# Substitutions at a nanobody interface with an Hpt domain protein

The target, an Hpt domain-containing protein from Rhodobacterales: MEQGVDTSGAAKLEAGFAKLRERFVEGLEEREEEFLNLLEVLNDPAQTEASADGIRAHAHKLHGLSGTLGYARLGSLAAQLEHHIDLILAGPRPLETGFLTELLDALLDEIQNILDDA

The starting binder, a nanobody (VHH) of 117 residues: QVQLQESGGGLVQAGGSLRLSCAASGSSISTDTIGWYRQAPGKQRELVAVILVDRIAYADSVKGRFTISRDNAKNTVYLQMDSLRPEDTAVYYCNAIGPDPSSHEYWGQGTQVTVSS

Predicted structure:
Amino acid sequence: MEQGVDTSGAAKLEAGFAKLRERFVEGLEEREEEFLNLLEVLNDPAQTEASADGIRAHAHKLHGLSGTLGYARLGSLAAQLEHHIDLILAGPRPLETGFLTELLDALLDEIQNILDDA
Amino acid sequence: QVQLQESGGGLVQAGGSLRLSCAASGSSISTDTIGWYRQAPGKQRELVAVILVDRIAYADSVKGRFTISRDNAKNTVYLQMDSLRPEDTAVYYCNAIGPDPSSHEYWGQGTQVTVSS
């Protein structure tokens, strides 16, 4: 185990963040696929609530990662999506999914923009 | 530490228009997702419009009638409400949600919109 404080740490810190961003972007295709699979069944009445909760959980995780790594637009969209789903899950049935779908579409477009720039 | 202040509510006849403002102070909201929500008496708060930079979405109930916009120089978001209906009667709130996982969402105090038939 390496001992001590590295006083050239700014360069190492930036290299470390760059690697974390690279791994995050590499994982976005899988996240995009997970969202699309959930969207596919969102309007099936038997699956709507489970799908919405799954989308919420993935949005929560994405919010947790995005801002720290510098993907502000993605993080903010994920947070609004999570918040909206929390509200509708606490509300009456049947679930209104139109706005959820529009927010998720916006999130997926932002994921694709990031992937296109990589 | 963002503080949000809504204004522009009031009493208006059905078919009329109002323009709501959500002015932010403390910090820039230029990278935040800004939402307009409304809450009628005895009902749950619902999202009606959202803006993130140049990306906009609306609830079906307000599409074609409401327009959200942002003026980053004034650190303010607007909701233009046209063709108002009695069912649009509610307290309207704006919120701001930033990208930082530790950020708290910020809410304004709300502004009353009352649409008379």

The site is mostly helical. It offers a polar center at target S76, Q80 and H83, nonpolar surface at L77 and F99, and charges at R73, E102 and D109. Numbering is sequential along each chain, and residues are the binder's unless assigned to the target. All structures and binding effects are computed predictions, with none measured. Each candidate is built on and compared with the template, the best design at that point.

## Contacts across the three CDRs

L52A/I97V shortens two nonpolar side chains: L52 of CDR2 lies against target R73 and L77, and I97 of CDR3 against target A79, Q80 and H83. The pair is predicted to be harmful. No reliable binding pose emerges, perhaps because the smaller residues fit these surfaces less closely.

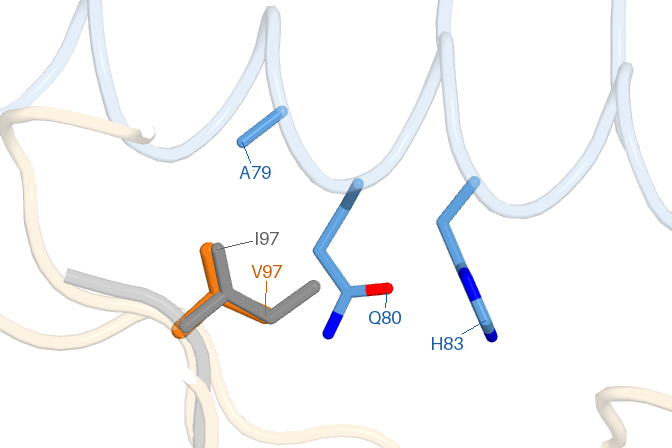
I97V overlaid on the template's pose near target A79, Q80 and H83, with the old side chain gray, the new one orange and target residues blue. Dashes in these pictures mark polar contacts in a single prediction; a bond that most other predictions lack is treated as absent in the text.

T33R/R55Q alters T33 of CDR1, which hydrogen-bonds to target S76, L77 and Q80, and R55 of CDR2, which rests on target A106 and forms a salt bridge with target D109. The prediction is harmful, and the binder's position becomes uncertain. Arginine may crowd the central helix, while neutral glutamine cannot maintain a salt bridge.

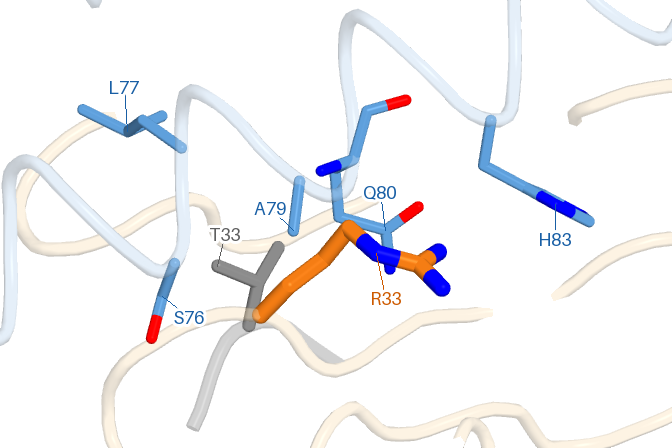
T33R overlaid on the template's pose near target S76, L77 and Q80.

In A57V/E105M, the original alanine in CDR2 touches target F99, and the glutamate in CDR3 hydrogen-bonds to target H83. This candidate is predicted to be helpful and becomes the template. V57 reaches target E102 and L103 as well as F99, and M105 lies against target H83. Elsewhere, P101 gains target T68 and T33 loses its hydrogen bond to target S76. Added nonpolar contact plausibly explains the gain, though neither substitution is tested alone.

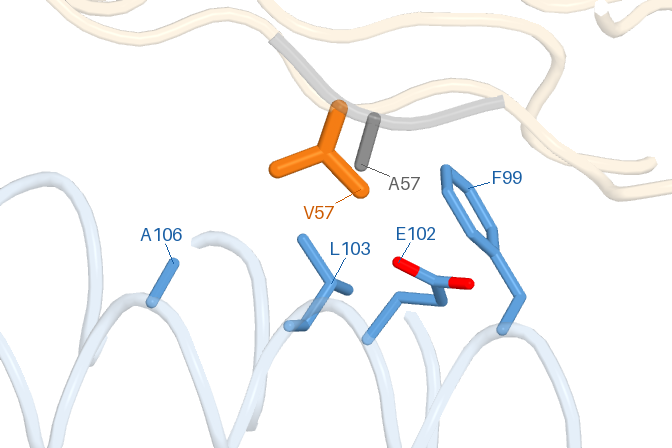
A57V beside target F99, E102 and L103.

R55N/P101L replaces the arginine paired with target D109 and a CDR3 proline resting on target G67 and T68. It is predicted to be very harmful, with no dependable pose. Asparagine lacks arginine's charge and reach, and removing proline may loosen the loop.

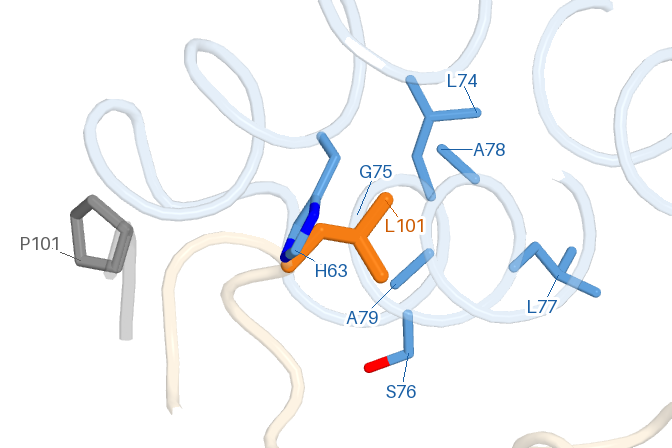
P101L overlaid on the template's pose near target H63, G75 and S76.

V53G/S102Y changes one residue in CDR2 and one in CDR3, neither in steady contact with the target. The computed effect is harmful. G53 only grazes target R73, and Y102 target H63. Although L52 gains target Q80, P99 and P101 lose target A72 and T68, so weaker CDR3 packing may contribute.

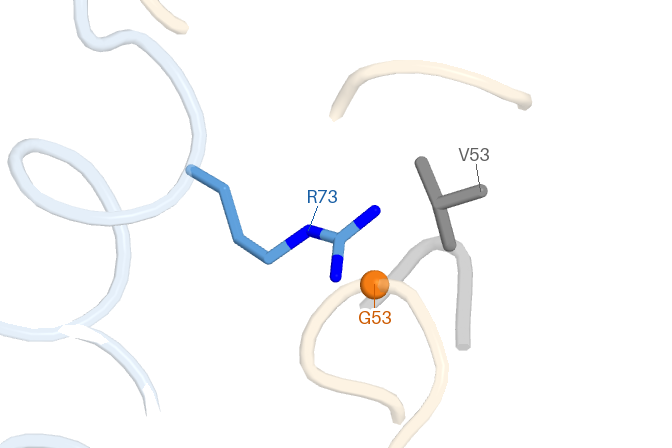
V53G beside target R73.

## CDR3 and the surface around target F99

I97L/P101I exchanges I97, which covers target A79 and Q80, and P101, which meets target G67 and T68. Both stay nonpolar, yet the result is predicted to be very harmful. The pose is unresolved. Together with the earlier substitutions at these positions, this suggests that side-chain shape and loop geometry matter beyond hydrophobicity.

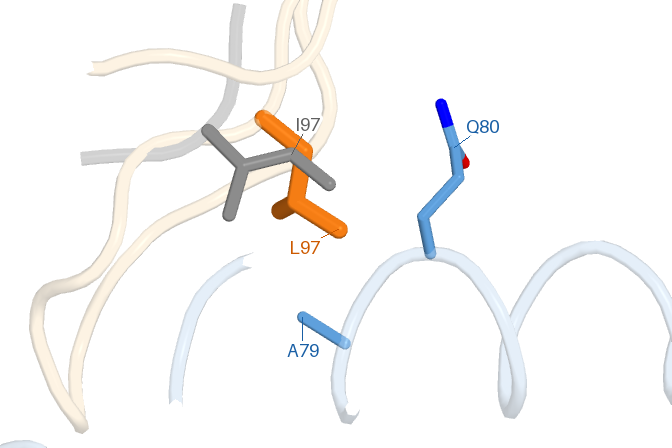
I97L beside target A79 and Q80.

A59F/M105I enlarges a CDR2 alanine that brushes target F99 and introduces branching where methionine meets target H83. The combination is predicted to be harmful, and no trustworthy pose is found. The ring may need more room than is available, or isoleucine may fit the histidine less well than flexible methionine.

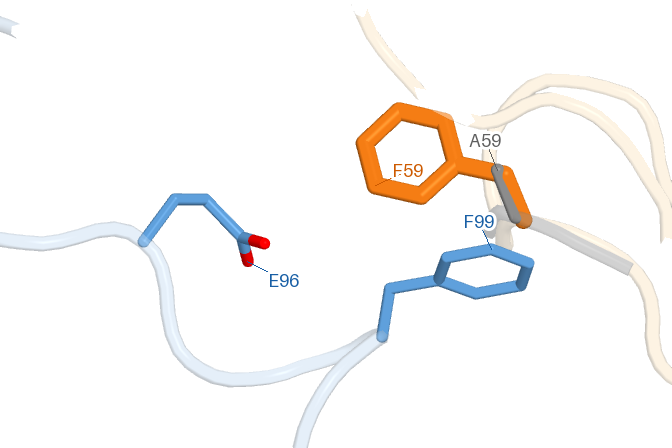
A59F beside target E96 and F99.

N95I/S103V replaces two polar CDR3 residues that lightly touch target Q80 and H63, respectively. A very harmful effect is predicted, with the binder's placement in doubt. Such faint contacts explain little, although both substitutions remove hydrogen-bonding groups that might support the loop or its fit.

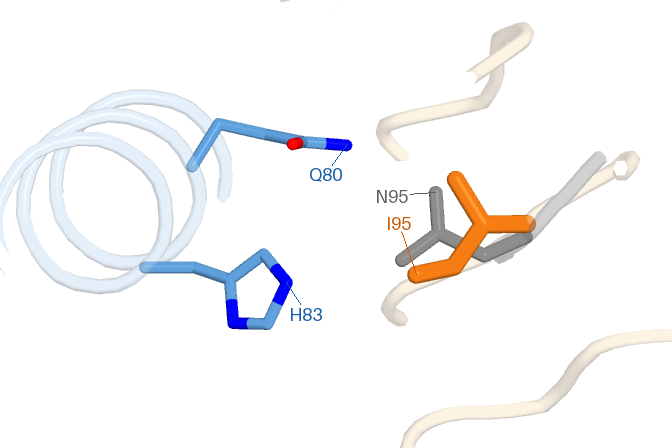
N95I overlaid on the template's pose near target Q80 and H83.

## CDR1 and CDR2 along the target helices

T33D/L52K puts charges where T33 meets target S76 and Q80 and where L52 meets target L77. This is predicted to be very harmful. The model settles on no clear pose, possibly because shedding water from charged groups is costly against these uncharged residues.

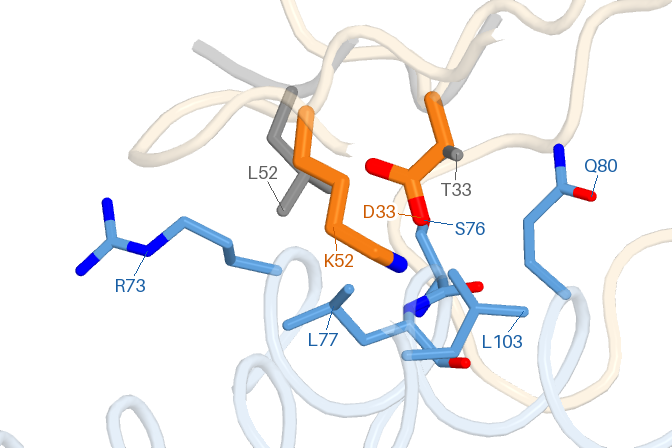
T33D/L52K overlaid on the template's pose near target S76, L77 and Q80.

V57F/P99L enlarges V57, nestled against target F99, E102 and L103, and replaces the CDR3 proline on target A72. The prediction is very harmful, without a credible pose. Phenylalanine may overfill a space that suits valine, and leucine gives up proline's backbone constraint.

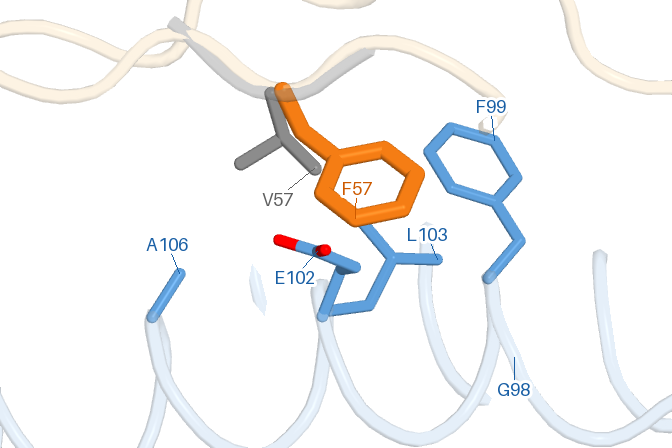
V57F overlaid on the template's pose near target F99, E102 and L103.

T33N/I34V changes neighbors in CDR1: T33 lies on target S76 and Q80, while I34 scarcely reaches target Q80. The candidate is predicted to be very helpful and is adopted as the template. N33 hydrogen-bonds to the backbone of target S76, and V34 has no steady target contact. The gain comes despite P99 and P101 losing target A72 and T68. A short, neutral amide may suit the helix backbone, but V34 could also contribute by adjusting the nanobody's own packing.

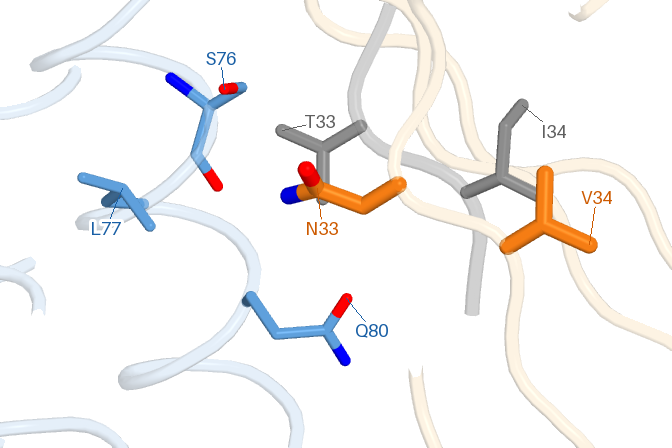
T33N/I34V beside target S76, L77 and Q80.

V53T/V57K makes two CDR2 valines polar, one just touching target R73 and the other lying on target F99 and E102. It is predicted to be very harmful. T53 rests against target R73, K57 keeps target F99 and forms a salt bridge with target E102, and N33 adds packing on target S76. However, framework Y37 loses target H83, and S103 loses a hydrogen bond to target H63. The new charge pair apparently does not compensate for a poorer fit elsewhere.

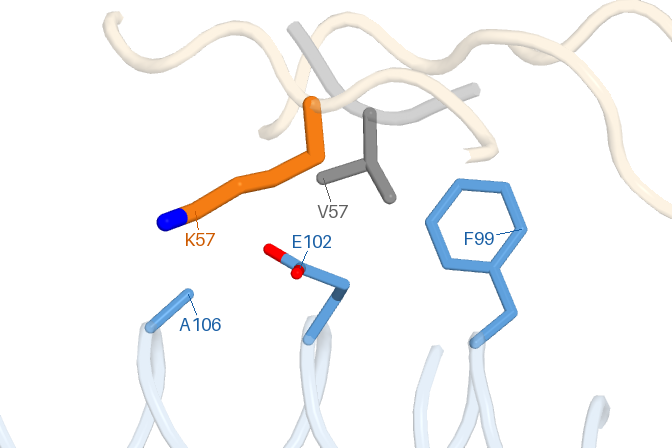
V57K beside target F99, E102 and A106.

## Loop positions around target H63, R73 and S76

D32A/S102Y removes a CDR1 charge with no steady target contact and enlarges a serine that skims target H63. The pair is predicted to be helpful and is carried forward. A32 still has no steady contact, but Y102 lies on target T68 and hydrogen-bonds through its backbone to target H63. S103 shifts from target H63 to S76, while framework Q44 and K63 lose target G91 and E102. Since S102Y also appeared in a harmful candidate, any benefit may depend on the accompanying residues, or the gain may come from D32A.

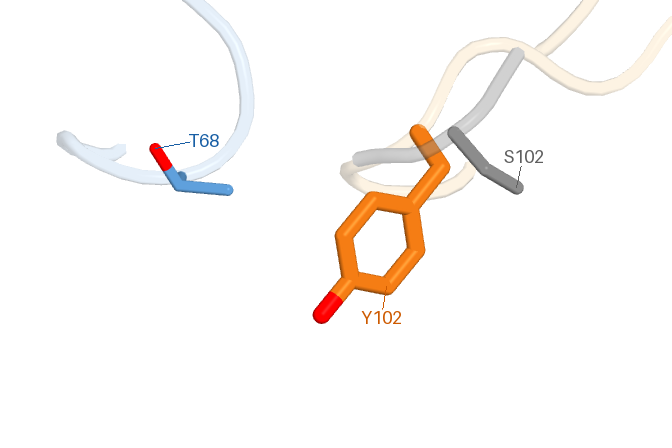
S102Y beside target T68.

N33Q/R55G lengthens the amide bonded to the backbone of target S76 and removes the arginine side chain, which now touches target A106 and bridges to target D105 and D109. The computed outcome is very harmful, and no pose is well supported. An extra methylene may misplace the amide, while glycine forfeits both salt bridges.

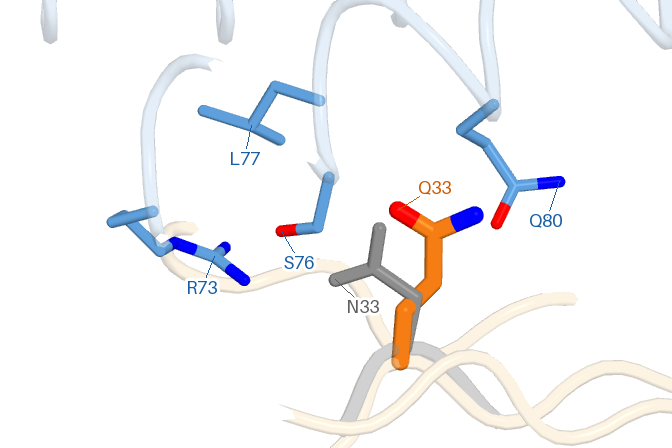
N33Q overlaid on the template's pose near target S76, L77 and Q80.

L52Y/V53E alters the leucine on target L77 and the valine at the edge of target R73. This candidate is predicted to be very harmful. Y52 spreads over target L77, Q80 and L103, and E53 forms a salt bridge with target R73, but the pose shifts. N33, I97 and P101 gain contacts, whereas Y37 loses target Q80 and H83, and R55 loses target D105. The new side chains seem to make their contacts at the expense of established ones.

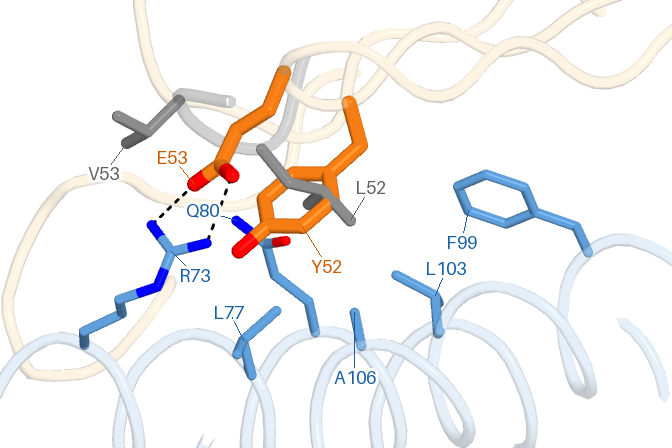
L52Y/V53E beside target R73, L77, Q80 and L103.

I56A/G98V shrinks a CDR2 residue and adds a side chain in CDR3, at positions lacking steady target contact. It is predicted to be helpful and becomes the template. A56 still has no steady contact, and V98 only brushes target S76. Elsewhere, framework L47 meets target H84, and salt bridges link D54 to target R73 and K63 to target E102. R55 loses target D105, and S103 loses target S76. The benefit is probably indirect, through loop shape.

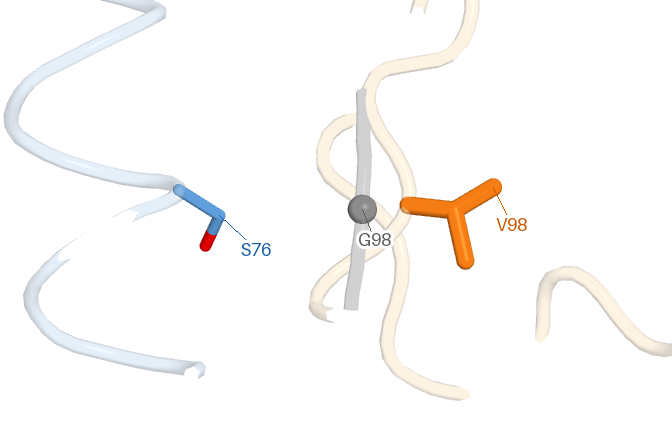
G98V beside target S76.

## The resulting interface

The best design carries D32A/T33N/I34V/I56A/A57V/G98V/S102Y/E105M and is predicted to bind far better than the start, with a confidently modelled interface.

Its sequence: QVQLQESGGGLVQAGGSLRLSCAASGSSISTANVGWYRQAPGKQRELVAVILVDRAVYADSVKGRFTISRDNAKNTVYLQMDSLRPEDTAVYYCNAIVPDPYSHMYWGQGTQVTVSS

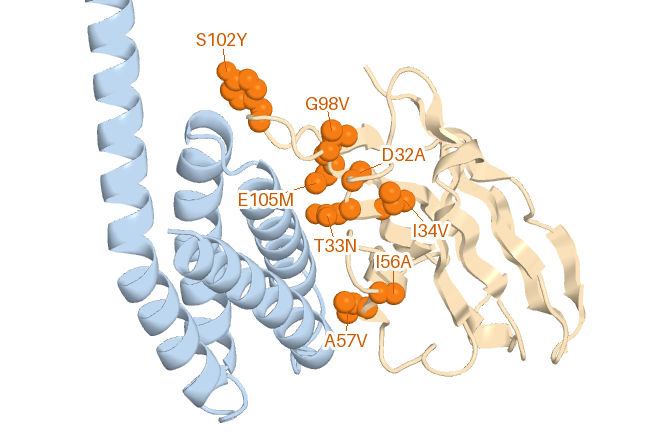
The final complex, with the target pale blue, the binder pale orange and side chains that differ from the start as orange spheres.

Because substitutions come in pairs, preferences at single positions remain inferences. At the center, the predictions favor a short, neutral hydrogen-bonding residue, N33, against the backbone of target S76. Framework Y37 bonds to target Q80 and covers target H83 and L87, with I97 and flexible M105 packing nearby.

Modest nonpolar side chains suit the adjoining surface: L52 on target L77, and L47, V50, V57 and A59 around target F99. Complementary charges line the rim, with D54 facing target R73, R55 facing target D109 and K63 facing target E102. In CDR3, P99 and P101 rest on target A72 and T68, while S103 and the backbone of Y102 hydrogen-bond to target H63.

The predictions disfavor candidates with charged or longer residues at 33, aromatic bulk at 52, 57 or 59, lysine at 52 or 57, or replacements of N95, I97, S103, R55 or either CDR3 proline. New salt bridges are not expected to help when they come with the loss of Y37's central contacts.